# Side-chain edits to a minibinder against mitochondrial ribosomal protein S7

A surface that mixes hydrocarbon with positive charge poses two problems for a binder. Nonpolar side chains must fit closely enough to exclude water, while polar ones must find partners worth the cost of leaving it. The site studied here was such a surface, a largely helical patch of aliphatic and aromatic residues interspersed with lysine and arginine. It belonged to the mitochondrial 28S ribosomal protein S7 from Endopterygota.

Target sequence: MINHIMEKGKKKLARSLVEKAFENIKRAQIERYHLASSPEEKEKIELDPKKILYKAVENCMPILQLQPVKRGGITYQVPTPITDKRALFLSIKWLIEATNDKDRTIHFPEQFAWELLDAANNTGKVVKRKQDLHRLCEANRAYAHYRWS

Starting sequence of the 93-residue minibinder: MSKKERRRRAFRNVIIFAILARELLKNGMSKDAVRSLFLMYRAAVSEMDDDDEDFKDMLEDILDEAIDALDNGNLEDALDEILDKLEDFLDNQ

Modelled complex:
């Protein structure tokens, strides 16, 4: 009970990580804006961290997954379409996981900002993870008919 | 990594996930989509490769509370209270 009142400011430290990441994104994009060589390039630079987040999430959403299917005592990795809701979940989860997979000397808000900026630019660890999954699904397309059993 | 550090990371990750889901809701994501995100995260917690069942139960209970709050139509206020509870658990780990 007392804990609720006395430590309210400290209770929001985890929430500040996202706010600090947004500040890092905004600073990086403002720097890009000032360094851009033409007005056309400046117009392409998104300055709003929330829009960067939305683009990053969108770019990291897979359309296929591998689902284990057991047949004749053997487990096959079968390419299966992903619902939009599950793709959205995986995208968010992967962005958080990629941020946690960092050098210990780098703080979470800095790494998260870099992961979001990379993903929004359709590059980086999470986009690569998505692309690798789709590549595996293509490699296993011969098993796709095992979904219907 | 110590048990305490693992727990702190897991709580932090749930908090960050919930904040991101709320940002997406503000951008037009439906209540049903947010509910689905919490349900899928709950399933992911249940499948964690961690032998501390009490810890996993605690995370699942908090996510169930989030789902119940969404179902009761008090989404924005309920998320703030659930995040406060998650931060309380984080500070006590």
């Amino acid at each position: 009970m007392i804990n609720h009142i006395m430590e309210k400011g400290k209770k929001k430290l985890a929430r500040s990580l996202v706010e600090k990441a947004f500040e890092n994104i905004k600073r990086a994009q403002i720097e890009r804006y000032h360094l851009a060589s033409s007005p056309e390039e400046k117009e392409k630079i998104e300055l709003d961290p929330k829009k960067i987040l939305y683009k990053a999430v969108e770019n990291c959403m897979p359309i296929l997954q591998l689902q284990p299917v057991k047949r004749g005592g053997i487990t096959y990795q079968v390419p299966t379409p992903i619902t939009d809701k599950r793709a959205l979940f995986l995208s968010i989860k992967w962005l958080i996981e990629a941020t946690n997979d960092k050098d210990r000397t780098i703080h979470f808000p800095e790494q998260f900002a870099w992961e979001l900026l990379d993903a929004a630019n359709n590059t980086g660890k999470v986009v690569k993870r998505k692309q690798d999954l789709h590549r595996l699904c293509e490699a296993n397309r011969a098993y796709a008919h095992y979904r219907w059993s | 990594m110590s048990k305490k550090e693992r727990r702190r990371r897991a709580f932090r990750n749930v908090i960050i996930f919930a904040i991101l889901a709320r940002e997406l809701l503000k951008n037009g994501m439906s209540k049903d989509a947010v509910r689905s995100l919490f349900l899928m995260y709950r399933a992911a917690v249940s499948e964690m490769d961690d032998d501390d069942e009490d810890f996993k139960d605690m995370l699942e209970d908090i996510l169930d509370e989030a789902i119940d709050a969404l179902d009761n139509g008090n989404l924005e206020d309920a998320l703030d209270e659930i995040l406060d509870k998650l931060e309380d658990f984080l500070d006590n780990q």

All structures were computed models of the complex, and all binding outcomes were predictions drawn from them rather than measurements.

In the starting model, binder helix 1 laid I16, F17, L20 and L24 against a nonpolar surface that included target V18, L53, I92 and I96. Helix 2 covered target K85 and F89, and helix 4 brought acidic side chains to target K11 and R15. Each design was made from, and compared with, the best design so far.

## 1. N27L and E87D

The predicted effect of N27L with E87D was a reduction in binding. In helix 1, leucine kept the asparagine's contact with target Y54 and added target K50. In helix 4, the shorter aspartate lost the glutamate's salt bridge to target R15 and shifted toward target K10 and K11. Binder E23 also lost its hydrogen bond to the backbone of target Y54. These polar losses may have outweighed the new packing, although neither edit was tested alone. Both were discarded.

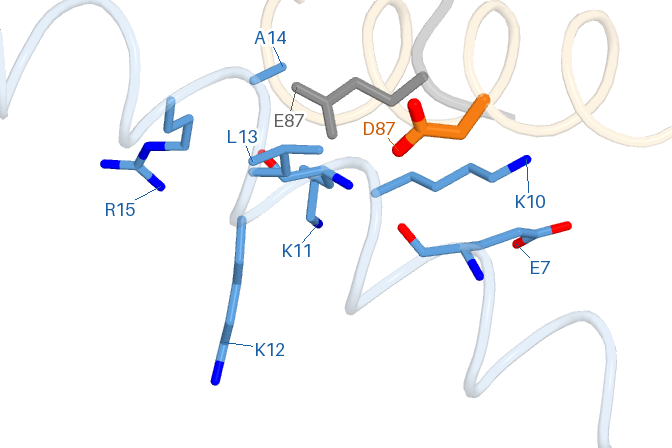
Binder edit E87D near target K10, K11 and R15, with the old side chain in gray, the new one in orange and target residues in blue. Each close-up shows one of several predicted models, with close polar atoms joined by dashes; a bond that most other predictions lack is treated as absent in the text.

## 2. I19M

I19M, in helix 1, was predicted to favor binding. Methionine touched the same target residues as isoleucine, R15 and V18, so contacts alone did not explain the gain. Its flexible, unbranched chain may have fitted them more comfortably, and it generally suits a helix better. This became the best design so far.

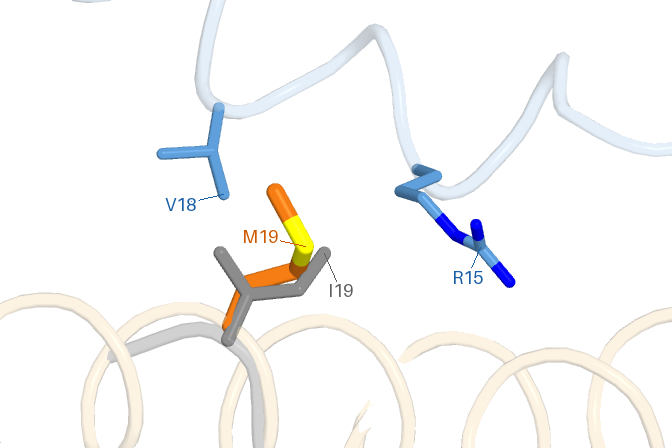
Binder edit I19M beside target R15 and V18.

## 3. M19W and L20Y

The modeled outcome of M19W with L20Y was a large loss, and the binder could no longer be placed reliably. Binder M19 had rested on target R15 and V18, and L20 on target L53, I92 and F112. Two neighboring aromatic rings probably demanded more room than helix 1 had there, though either might have been responsible. Neither was kept.

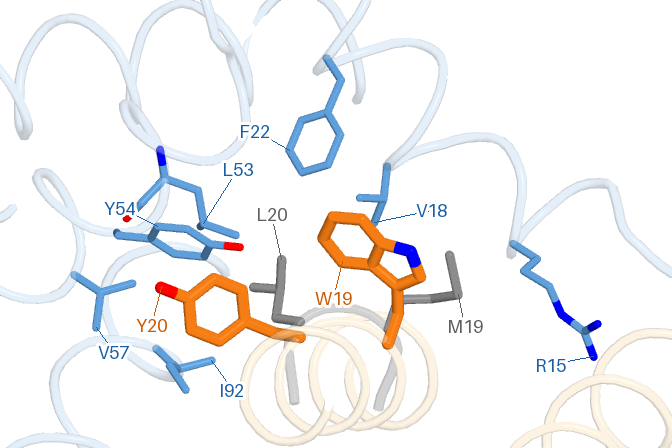
Binder edits M19W and L20Y, overlaid on the earlier design's pose, near target R15, V18, L53 and I92.

## 4. S36D and L83F

For S36D with L83F, the predicted binding outlook was negative. Aspartate in helix 2 added a salt bridge to the serine's contact with target K85, and phenylalanine in helix 4 packed on target R15 as leucine had. Nothing in these contacts accounted for the decline, and the pair was dropped.

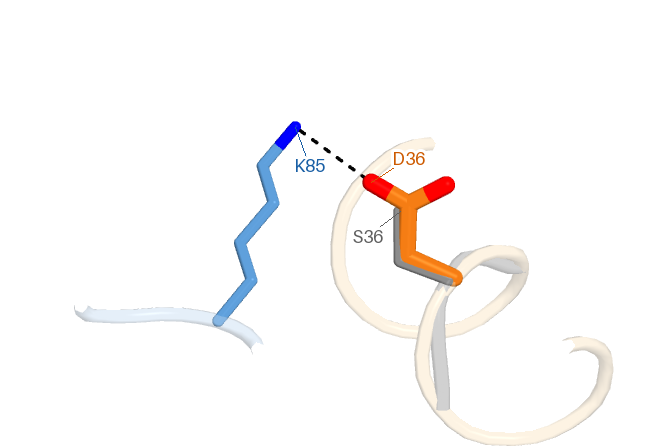
Binder edit S36D beside target K85.

## 5. Y41K and L86Y

Y41K with L86Y was expected to make binding stronger. Lysine in helix 2 still packed on target F89, presumably through its methylene groups. In helix 4, tyrosine reached target A14, whereas leucine had made no lasting contact. Binder D80 gained a salt bridge to target R15 as D84 lost one, and binder K26 came near the like charge of target K50. The added packing offered a plausible explanation, but credit could not be divided between the edits. Both were carried forward.

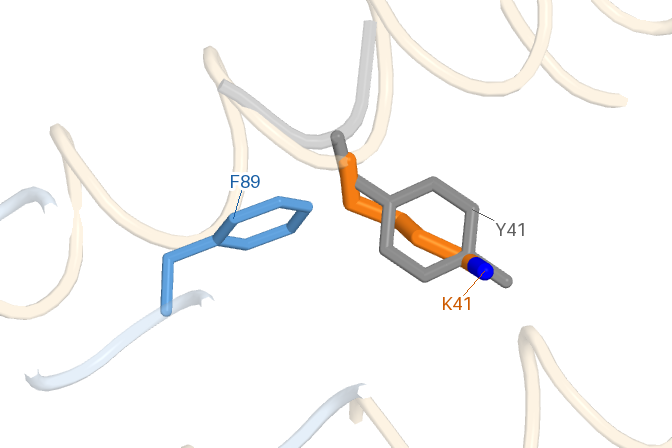
Binder edit Y41K beside target F89.

## 6. A44I

Against the best design so far, the computed effect of A44I was a large reduction in binding. Alanine in helix 2 had only grazed target F89, whereas isoleucine packed against it. The added contact was therefore a poor guide, and the branched side chain may have crowded the ring or disturbed its own helix. Alanine was retained.

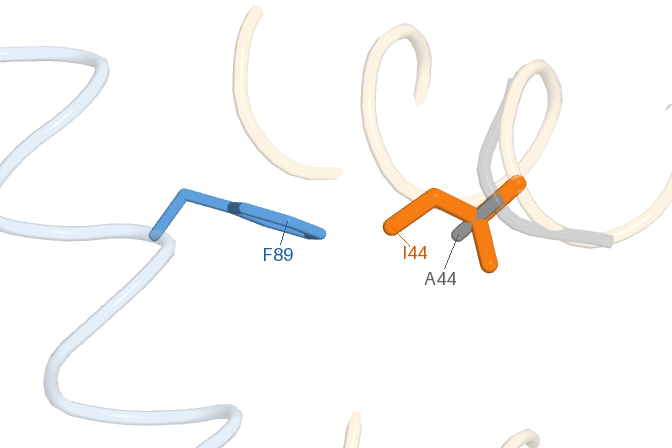
Binder edit A44I beside target F89.

## 7. D80E

D80E was predicted to be neutral for binding. The longer acid in helix 4 preserved the salt bridge to target R15 and formed another with target K11. Ion pairs between flexible side chains often repay little more than the cost of ordering and desolvating them, which may have applied here. The edit was not adopted.

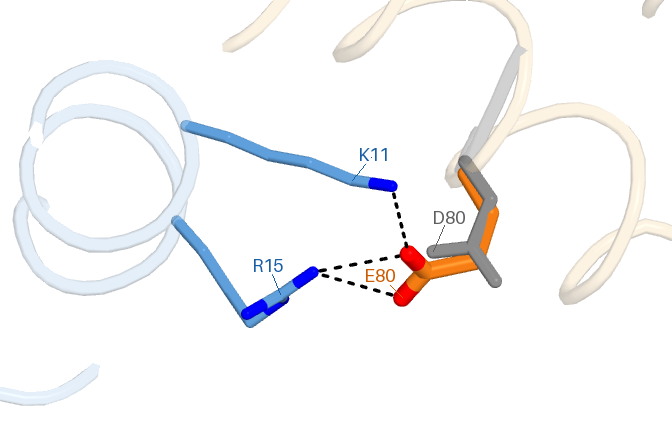
Binder edit D80E with target K11 and R15.

## 8. M19K and L24F

M19K with L24F produced a large predicted loss of engagement, leaving no dependable model of the complex. Lysine would have put a positive charge where methionine touched target R15 and V18. Phenylalanine would have added bulk where leucine met target Y54 and I92. Repulsion, crowding or both could have displaced helix 1, and the edits were discarded.

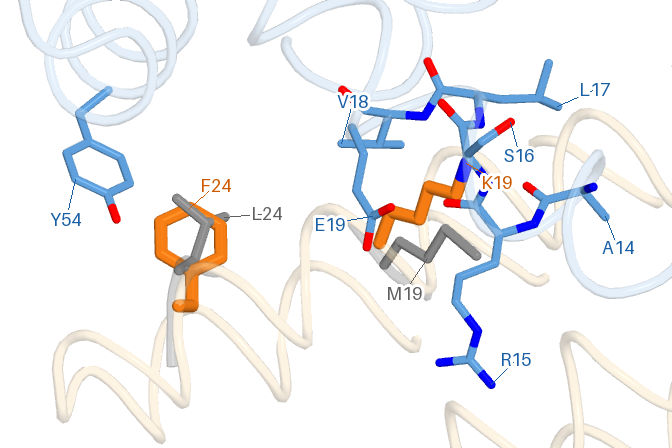
Binder edits M19K and L24F, overlaid on the earlier design's pose, near target R15, V18 and Y54.

## 9. L83A

The modeled outlook for L83A was neutral. Leucine in helix 4 had packed on target K11, A14 and R15, while alanine touched only target K12. Binder M19, L20 and L24 gained contacts with target A14, I92 and L88, respectively. Either these compensated or the leucine had contributed little. The best design so far was unchanged.

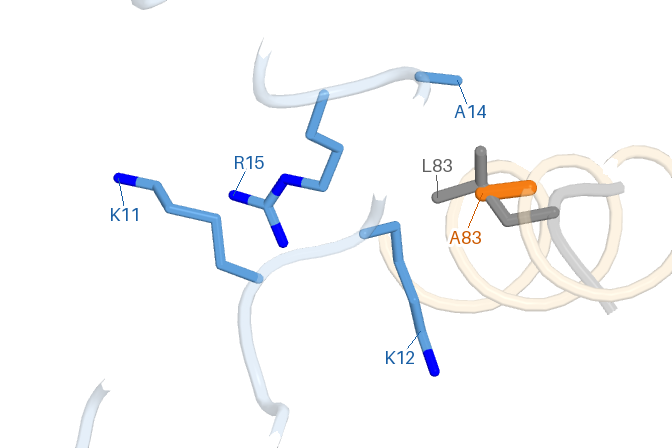
Binder edit L83A near target K11, K12, A14 and R15.

## 10. A33D

A33D was expected to make binding neither stronger nor weaker. Aspartate in helix 2 formed a salt bridge with target K85, which alanine had scarcely reached. That lysine had already been paired with binder D32 in the starting model, so a further acid may have been redundant. It was not kept.

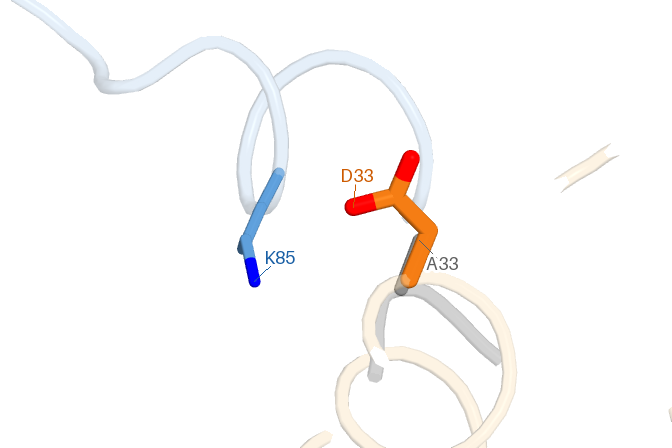
Binder edit A33D beside target K85.

## 11. F17W and L20H

The predicted effect of F17W with L20H was a severe reduction, with no trustworthy bound arrangement. Binder F17 had packed on target F89, I92 and I96, and L20 on target V18, L53, I96 and F112. Enlarging one side chain and making the other polar probably disrupted this nonpolar center, although their separate effects were unknown. Both were rejected.

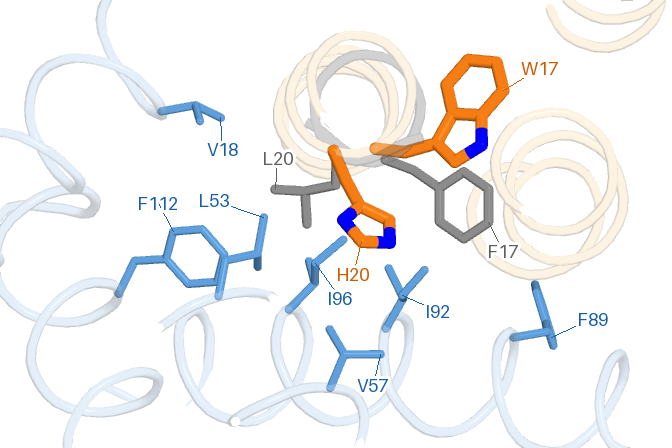
Binder edits F17W and L20H, overlaid on the earlier design's pose, among target L53, F89, I92, I96 and F112.

## 12. L24Y

L24Y was computed to be strongly unfavorable, and the binder's position became uncertain. Leucine in helix 1 had packed on target Y54 and I92, where a rigid ring bearing a hydroxyl apparently did not fit. Because this edit stood alone, it also suggested that L24F could have contributed to the loss in design 8. Leucine remained.

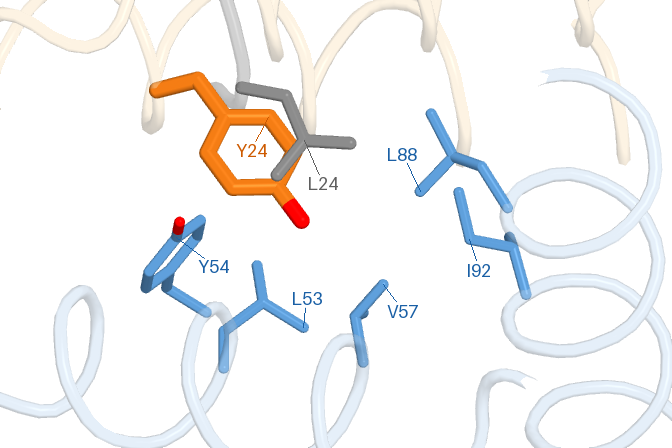
Binder edit L24Y, overlaid on the earlier design's pose, near target Y54, L88 and I92.

## 13. E23D and D84G

The predicted outcome of E23D with D84G was a loss of engagement. Aspartate in helix 1 still touched target F22 but lost the glutamate's salt bridge to target K50. Glycine removed the salt bridge to target K11 and may have loosened helix 4. Binder M19 also lost contact with target R15. Either edit could have caused the decline, and neither was retained.

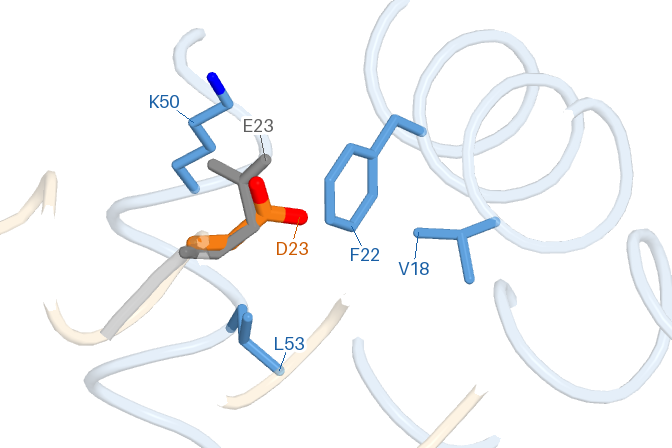
Binder edit E23D near target F22 and K50.

## 14. R12S and D80E

For R12S with D80E, the computed outlook was neutral. Serine in helix 1 gave up the arginine's packing on target L17 and its hydrogen bond to target N100. Glutamate again paired with target K11 and R15. Since D80E alone had been neutral, the arginine's contacts appeared largely dispensable. The best design so far stayed in place.

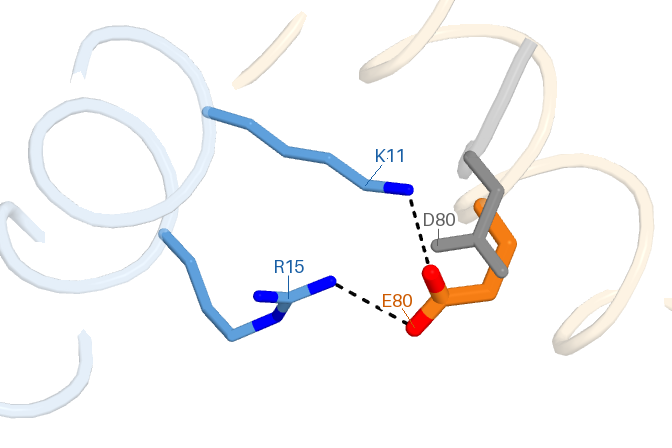
Binder edit D80E with target K11 and R15.

## 15. N13D and L83E

N13D with L83E was predicted to strengthen binding. Aspartate in helix 1 preserved the asparagine's packing on target I96 and hydrogen bond to target N100. Glutamate in helix 4 packed on target L13, A14 and R15, formed a salt bridge with R15, and hydrogen-bonded to the backbone of A14 and R15. Backbone amides at the start of a helix are good partners for a carboxylate, and neither alanine nor phenylalanine could have used them. This made L83E the more evident explanation, although N13D also made the binder more negative and was never tested separately. Both edits were kept.

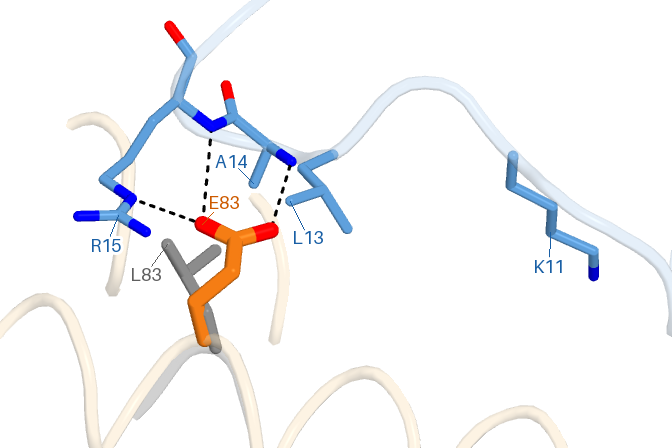
Binder edit L83E beside target L13, A14 and R15.

## What the predictions favored at this site

Design 15 was the best overall. It carried N13D, I19M, Y41K, L83E and L86Y, had a confidently modeled interface, and was predicted to bind far better than the starting design.

Final sequence: MSKKERRRRAFRDVIIFAMLARELLKNGMSKDAVRSLFLMKRAAVSEMDDDDEDFKDMLEDILDEAIDALDNGNLEDALDEIEDKYEDFLDNQ

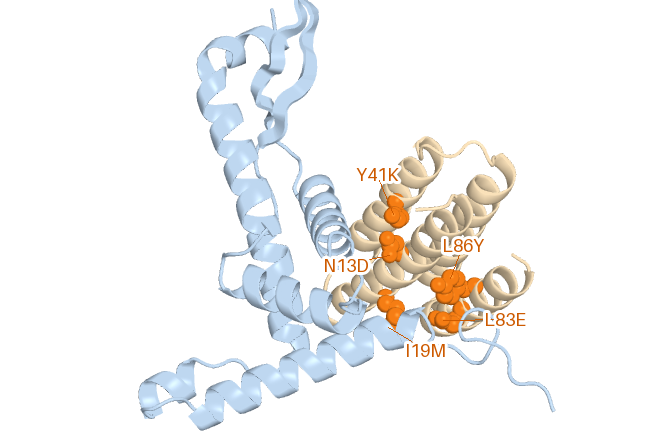
The whole final complex, with the target in pale blue, the binder in pale orange and side chains that differ from the start as orange spheres.

The predictions favored a closely fitted nonpolar center. Binder I16, F17, L20 and L24 carried it, covering target V18, L53, Y54, L88, F89, I92, I96, F108 and F112, while L37 and M40 added packing around target F89. Methionine was preferred to isoleucine at binder position 19, leucine to tyrosine at 24, and alanine to isoleucine at 44. Every design that put a larger or more polar side chain at position 17, 20 or 24 fared much worse, though most contained paired edits.

Around that center, the predictions favored retaining the acids at binder positions 23, 84 and 87, since designs that shortened or removed them declined. Glutamate at 83, meeting both the side chain and backbone of target R15, and tyrosine at 86, reaching target A14, each belonged to an improved pair. Extra salt bridges to target K11 or K85 brought no predicted gain. The models thus favored well-placed acids over simply adding ion pairs, and above all the avoidance of extra bulk or polarity in the nonpolar center.